Side-chain swaps in a minibinder against a T5 Orf172 domain protein

The target was a bacteriophage T5 Orf172 DNA-binding domain-containing protein from Comamonadaceae.

Target sequence: MQEKFELGTIDGSAAYRLASQVVIPRLKVEVFPKKGSEPFSLRDEIYAILDDEVKKGTITQADLESISRVDSKGVKSTLMSQTRYFVLHILKGSGTLMSSDTRGMFILTDAANLEEEEEEDEVDGAVTVGSIYAYTFPSLNGTMIKIGKASGNVEDRINQQLGTANPEAPQILKIWSSIDADAYETAIHGVLKARGRWVNAPRAKEWFRTTVQEVDAIIQFVKTS

Starting binder sequence: NNKEELKKLFKRFDELFDEYERLEKESEEKGKSLSKEIRKVYKEFMEVHKKIAKIFEREEKEN

The two are predicted to dock like this:
């Protein structure tokens, strides 16, 4: 068993083997099927698995505390800590886990619990020319507006976001076309947040207590500076 | 040979971990999202992971 994991190497390969061949398979078979949509501690689940492997004799506690990696700066990592690092990044990189609002707590993404995703429409190289749009609903007119970006047709993008379940039709207030949409959206959101305009509600992440005139002024400032 | 390729791949993991940690620190210190940059690191990390997994599968079949 110890020879299978190549214990004693300091390049991280032992931690990688332990993570990929033991810990991740056990998480997928024994732990993840029991989780719902609530955040959970990945570290605690990994430790429970590793403690069980120590009890089985697969590895020893001394093995887990041994140095598994020394990085280019000379910083040492134990087999235990490096194994956690591989488990986390393989699972996040594969899209199995996403971060929660609480440090160290994660949510399974392979259930019906989808978060906002920029990757549905992601294209390598990022969209640099597109549109910024502002819309509201009749019930919210004069109080808040949503500010977003689109690489293509704005009305199609808004309809895609809203689907058929929305009881109100959106009122498109303005579209700023032929613009570096990613950069300008970031600038607009940043200025509005700094000015205290952000609604910051659980389902209103891109809604602001502002006006088309204020947003237009921000855009003109960026263009002329 | 597989030994030399694995050595290069694990060295690449070290480089990617360094880059990830740098991006996380920069994001935290500046209060900015670096999500696009971090996604690129994960994309290459997963490519390295897949290459290692294929090498391990070949070695097991040869034995």
């Amino acid at each position: 068993m110890q020879e299978k994991f190549e214990l004693g190497t300091i390049d991280g390969s032992a931690a990688y083997r332990l993570a990929s061949q033991v810990v991740i398979p056990r998480l997928k078979v024994e732990v993840f099927p029991k989780k719902g949509s609530e955040p959970f501690s990945l570290r605690d689940e990994i430790y429970a698995i590793l403690d069980d492997e120590v009890k089985k004799g697969t590895i020893t506690q001394a093995d887990l505390e041994s140095i598994s990696r020394v990085d280019s700066k000379g910083v040492k990592s134990t087999l235990m800590s490096q194994t956690r690092y591989f488990v986390l990044h393989i699972l996040k990189g594969s899209g199995t886990l996403m971060s929660s609002d609480t440090r160290g707590m994660f949510i399974l993404t392979d259930a019906a619990n989808l978060e906002e995703e920029e990757e549905e429409d992601e294209v390598d190289g990022a969209v640099t020319v597109g549109s910024i749009y502002a819309y509201t609903f009749p019930s919210l007119n004069g109080t808040m507006i949503k500010i977003g970006k689109a690489s293509g047709n704005v009305e199609d993008r808004i309809n895609q976001q809203l689907g058929t379940a929305n009881p109100e039709a959106p009122q498109i207030l303005k579209i700023w076309s032929s613009i570096d949409a990613d950069a300008y959206e970031t600038a607009i959101h940043g200025v509005l947040k700094a000015r205290g305009r952000w609604v910051n509600a659980p389902r209103a992440k891109e809604w602001f207590r502002t006006t088309v005139q204020e947003v237009d002024a921000i855009i003109q400032f960026v263009k002329t500076s | 040979n597989n030994k030399e390729e694995l050595k290069k791949l694990f060295k690449r993991f070290d480089e990617l971990f360094d880059e990830y940690e740098r991006l996380e620190k920069e994001s935290e210190e500046k209060g900015k999202s670096l999500s696009k940059e971090i996604r690129k690191v994960y994309k290459e990390f997963m490519e390295v992971h897949k290459k290692i997994a294929k090498i391990f599968e070949r070695e097991e079949k040869e034995n």

All structures and outcomes were computed, and none was measured experimentally.

The first step was F13→Y + F17→V. According to the prediction, this variant bound worse than the starting design, which remained the incumbent. The binder shifted, with Y13 spreading onto target Y85, H89 and I90, while V17 lacked the phenylalanine's contacts with target R69 and F86. Valine may have been too short to replace the ring, although the added hydroxyl at position 13 could also have contributed.

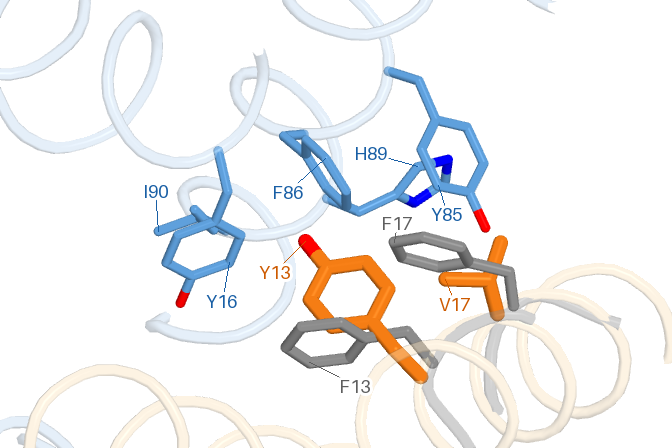
F13→Y + F17→V near target Y16, Y85, F86 and H89, with the old binder laid onto the new pose (old side chains gray, new ones orange, target residues blue). Throughout, dashed lines are the polar contacts of just the one model drawn; some don't hold up in repeat predictions, and the text doesn't count them.

With F17→M + Y42→L in place, the binder was expected to bind worse. In a shifted pose, M17 retained target R69 and Y85 but lost F86. Binder Y42 had hydrogen-bonded to target H89 and rested against K92 and G93, whereas L42 reached only K92. Either loss of aromatic surface could have been responsible.

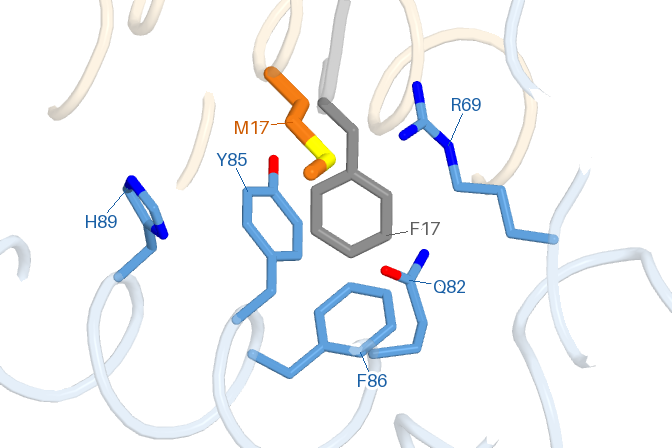
F17→M beside target R69, Y85, F86 and H89.

Variant F13→L + D14→Q showed a predicted loss in affinity. L13 still lay against target Y16 and F86. Q14 replaced a salt bridge to target R69 with hydrogen bonds to that arginine and the backbone of target D11. A neutral amide may have held the arginine less well, or leucine may have filled the ring's space incompletely.

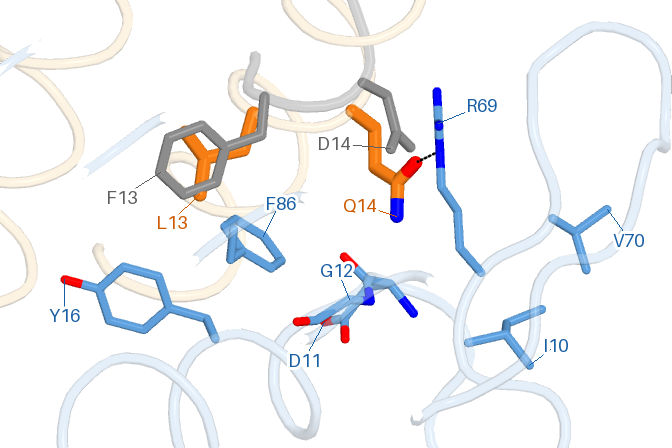
F13→L + D14→Q among target D11, Y16, R69 and F86.

The next step, E28→H + Y42→N, was predicted to bind far worse. H28 gave up the salt bridge to target R103, and the small, polar N42 lost target H89 and only grazed K92 and G93. The pose moved, and a new salt bridge from binder E24 to target K92 apparently did not compensate.

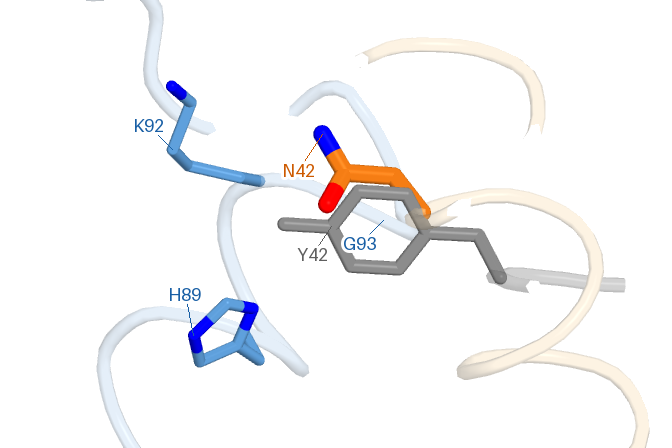
Y42→N beside target H89, K92 and G93.

With R39→K + Y42→L, the binder was expected to bind better, and it became the incumbent. Neither residue at position 39 held a steady contact. L42 lost the hydrogen bond to target H89 but stayed against H89, K92 and G93, suggesting that nonpolar packing sufficed here. Binder Y20 gained a hydrogen bond to target K92, and binder D14 a backbone hydrogen bond with target R69. Neither swap was isolated, but the result pointed to F17→M as the likelier liability in the second step.

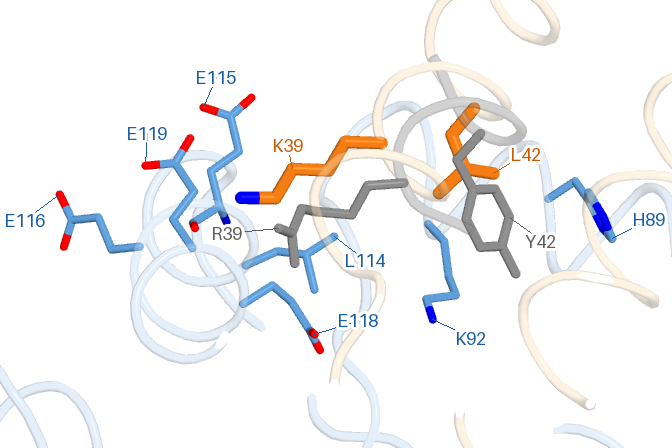
R39→K + Y42→L with target H89, K92 and E116.

Made on this new incumbent, D14→F + F17→M gave a large loss in computed affinity. F14 lay against target G12, R69 and F86 but forfeited the salt bridge and backbone hydrogen bond with R69, which M17 no longer reached. As the pose shifted, binder D18 also lost its hydrogen bond to target S72. Disturbing two partners of the same arginine probably loosened this region.

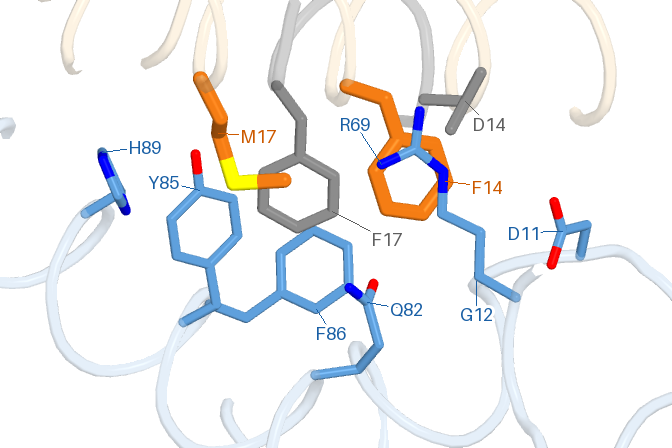
D14→F + F17→M among target G12, R69, Y85 and F86.

According to the prediction, F17→M + L42→E bound worse than the incumbent. The binder moved, M17 lost target F86 and H89, and E42 kept none of leucine's packing on target H89, K92 and G93. Glutamate formed no lasting pair with that lysine, so its charge seemed to offer nothing in return.

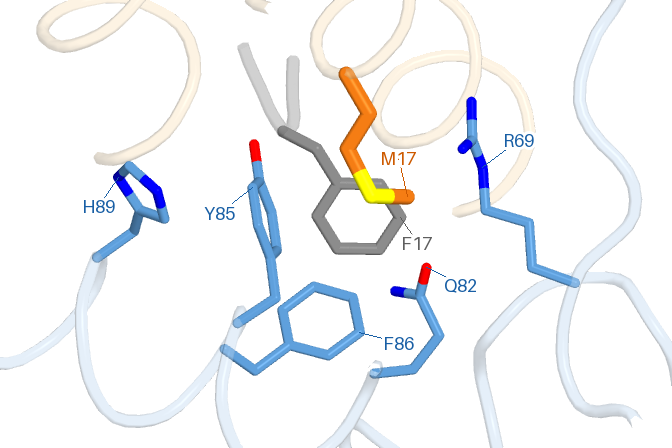
F17→M with target R69, Y85, F86 and H89.

Carrying F13→R + L42→Q, the binder was expected to bind far worse. It could not be placed reliably, so its new contacts were unknown. In the incumbent, F13 had rested on target Y16 and F86, and L42 on target H89, K92 and G93. Charged or polar replacements plausibly suited these packing sites poorly.

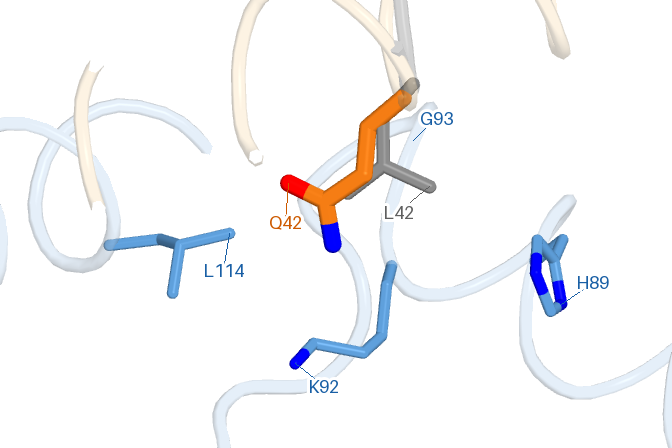
L42→Q near target H89, K92 and G93, with the variant laid onto the incumbent's pose.

Variant D18→T + K39→L showed a modelled loss in affinity. D18 had formed a salt bridge with target R69 and a hydrogen bond with S72, whereas T18 only brushed R69 in a shifted pose. Position 39 had no steady contact before or after. The aspartate's bonds therefore appeared to outweigh its repulsion from nearby target D71.

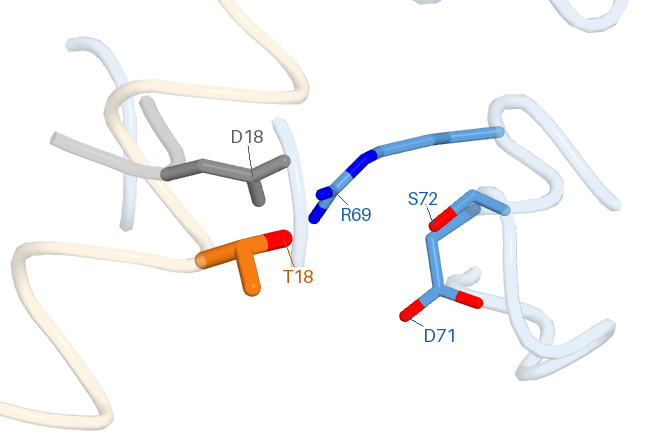
D18→T beside target R69, D71 and S72.

The D14→F + A53→Q variant was predicted to bind about as well as the incumbent and was not retained. F14 traded polar bonds with target R69 for packing against D11, G12 and R69. Q53 hydrogen-bonded to target Y16, which alanine had hardly reached. Gains and losses may have cancelled, and F14 was evidently tolerable in a design that kept binder F17.

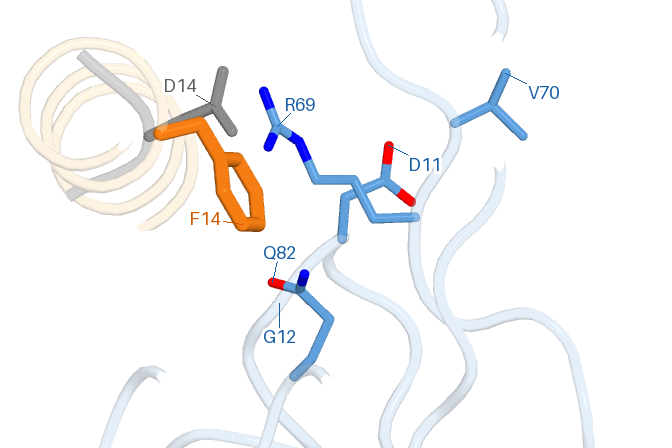
D14→F beside target D11, G12 and R69.

With F17→W + S35→Y in place, the binder was expected to bind far worse. Position 35 made no steady contact in either form. W17 left target R69, Y85 and F86, lying instead against H89 and K92 and hydrogen-bonding to the histidine. Binder F13 lost target Y16, and binder D18 its salt bridge to target R69. The larger indole probably did not fit the phenylalanine's site and displaced the helix.

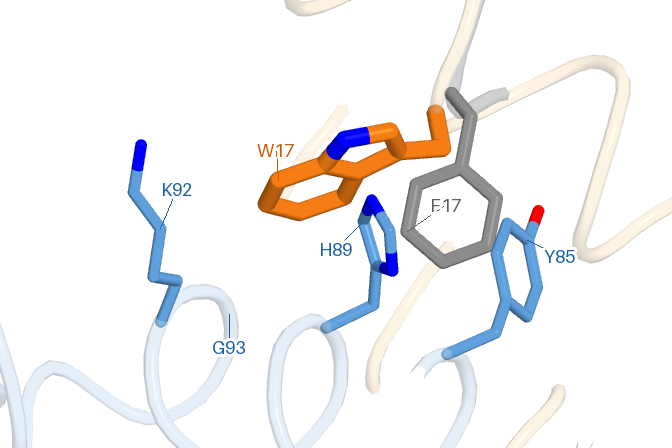
F17→W near target Y85, H89 and K92, with the old binder laid onto the new pose.

Variant F13→L + M46→S gave a large predicted loss in affinity, and no dependable pose emerged. M46 had covered target I90, G93 and S94, a surface that serine was probably too short and polar to span. The simultaneous removal of the F13 ring from target Y16 and F86 may have added to the cost.

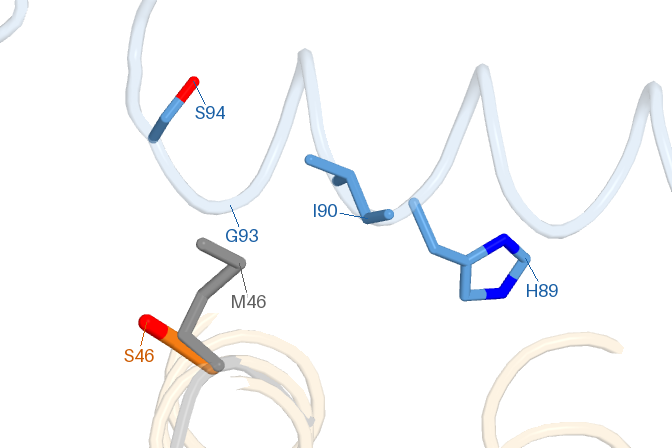
M46→S near target I90, G93 and S94, with the variant laid onto the incumbent's pose.

In the prediction, Y20→N + E37→H bound worse. Y20 had leaned on target H89 and hydrogen-bonded to K92, while the shorter N20 only skimmed H89. Position 37 had no stable partner either way, which made the lost reach of tyrosine the likelier cause.

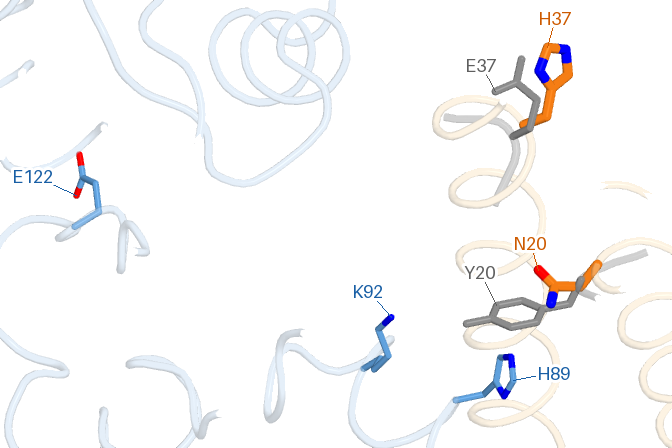
Y20→N + E37→H with target H89, K92 and E122.

With F17→M + I55→V, the binder was expected to bind far worse. M17 kept target H89 but lost R69, Y85 and F86. The pose moved, bringing new salt bridges from binder E24 and E59 to target K92 and R17, respectively. Neither residue at position 55 steadily touched the target, and the contacts did not explain why methionine kept less packing here than in earlier steps.

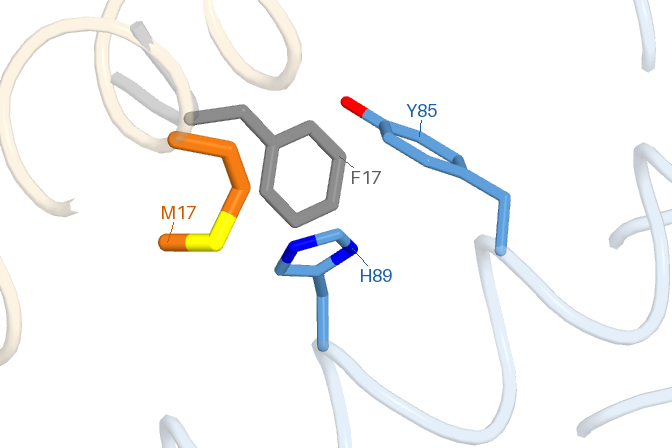
F17→M near target Y85 and H89, with the old binder laid onto the new pose.

Variant K7→E + F10→H showed a large loss in computed affinity, and its placement was too uncertain to assign contacts. K7 had only grazed target I10, but F10 had covered target I10, G12, S13 and Y16. A smaller, more polar ring plausibly matched that patch poorly, though an effect of the charge reversal could not be excluded.

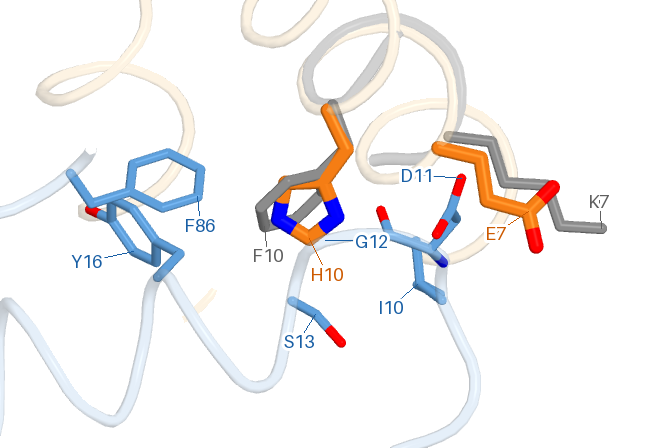
K7→E + F10→H near target I10, G12, S13 and Y16, with the variant laid onto the incumbent's pose.

According to the prediction, F13→Q + M46→L bound far worse, again without a reliable pose. Glutamine put a polar amide where F13 had met the rings of target Y16 and F86. Branched leucine may also have followed target I90, G93 and S94 less closely than flexible methionine did.

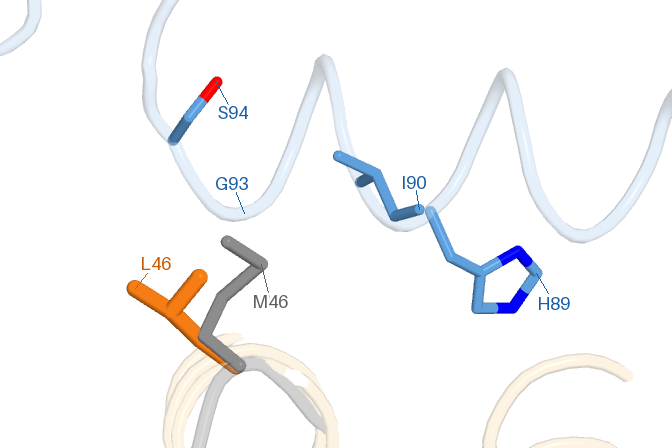
M46→L near target I90, G93 and S94, with the variant laid onto the incumbent's pose.

With F17→M + E28→L in place, the binder was expected to bind worse. M17 held only target H89, and L28 could not keep the salt bridge to target R103. Binder F13 slid off target Y16 toward Y85 and H89, and binder D18 lost its salt bridge to target R69. The similar movement with W17 suggested that F17 helped to hold the helix in position.

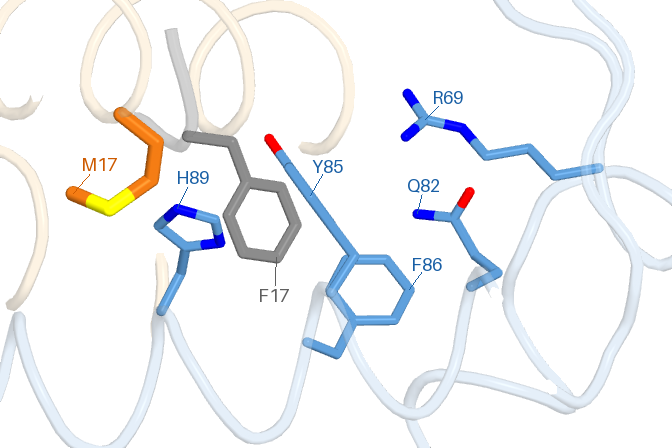
F17→M among target R69, Y85, F86 and H89.

Variant K3→E + A53→L gave a predicted gain in affinity and became the incumbent. Before and after the swaps, position 3 only brushed target I10 and position 53 only brushed target Y16. Binder K7 newly settled against target I10, but the contacts otherwise left the gain unexplained. Glutamate near a helix's N-terminus can stabilize it, which may have played a part.

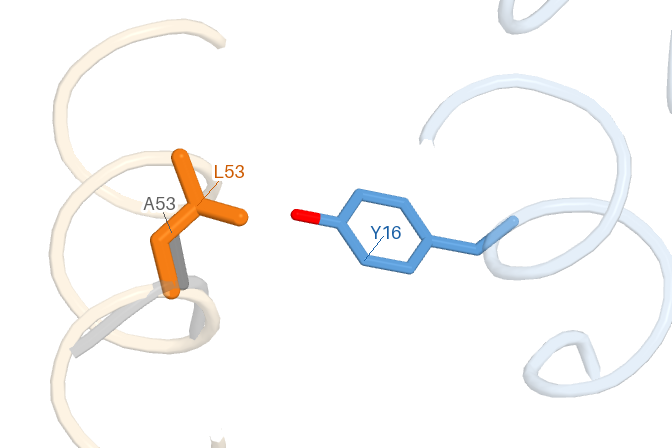
A53→L beside target Y16, with the old binder laid onto the new pose.

This incumbent was the best design overall. It carried K3→E + R39→K + Y42→L + A53→L and was predicted to bind better than the start. Its interface was modelled with confidence and included a salt bridge from binder K39 to target E116 that had not been steady when the swap was introduced.

Final binder sequence: NNEEELKKLFKRFDELFDEYERLEKESEEKGKSLSKEIKKVLKEFMEVHKKILKIFEREEKEN

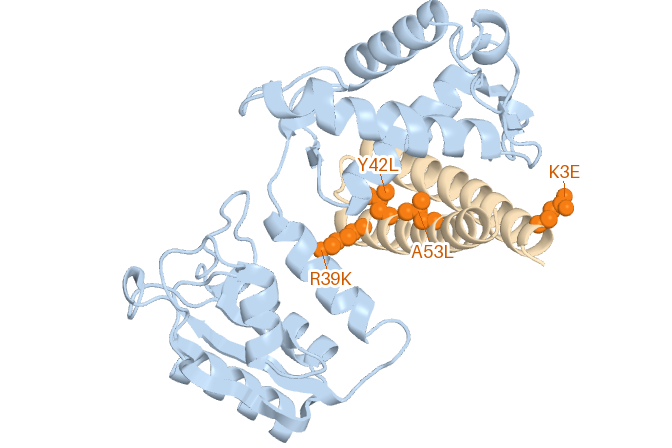
The final complex, with the target pale blue, the binder pale orange and side chains that differ from the start as orange spheres.

Overall, the predictions favored a row of phenylalanines on the binder's first helix: F10 against target I10, G12, S13 and Y16, F13 against target Y16 and F86, and F17 against target R69, Y85, F86 and H89. Around these, they favored aspartate at 18 for target R69 and S72, tyrosine at 20 for target H89 and K92, and possibly glutamate at 28, although its salt bridge to target R103 was not among the final contacts. Position 14 suited aspartate but accepted phenylalanine in one pairing.

On the second helix, the predictions favored leucine or tyrosine at 42 and methionine at 46, covering the target surface from H89 to S94. Binder F45, H49, I52 and F56 also made contacts but were never varied. Because swaps came in pairs, these preferences were inferences. The changes to avoid appeared to be smaller or more polar residues at 10, 13, 20 and 46, asparagine, glutamine or glutamate at 42, loss of the charge at 18, and replacement of F17, whether by a shorter, more flexible or bulkier side chain.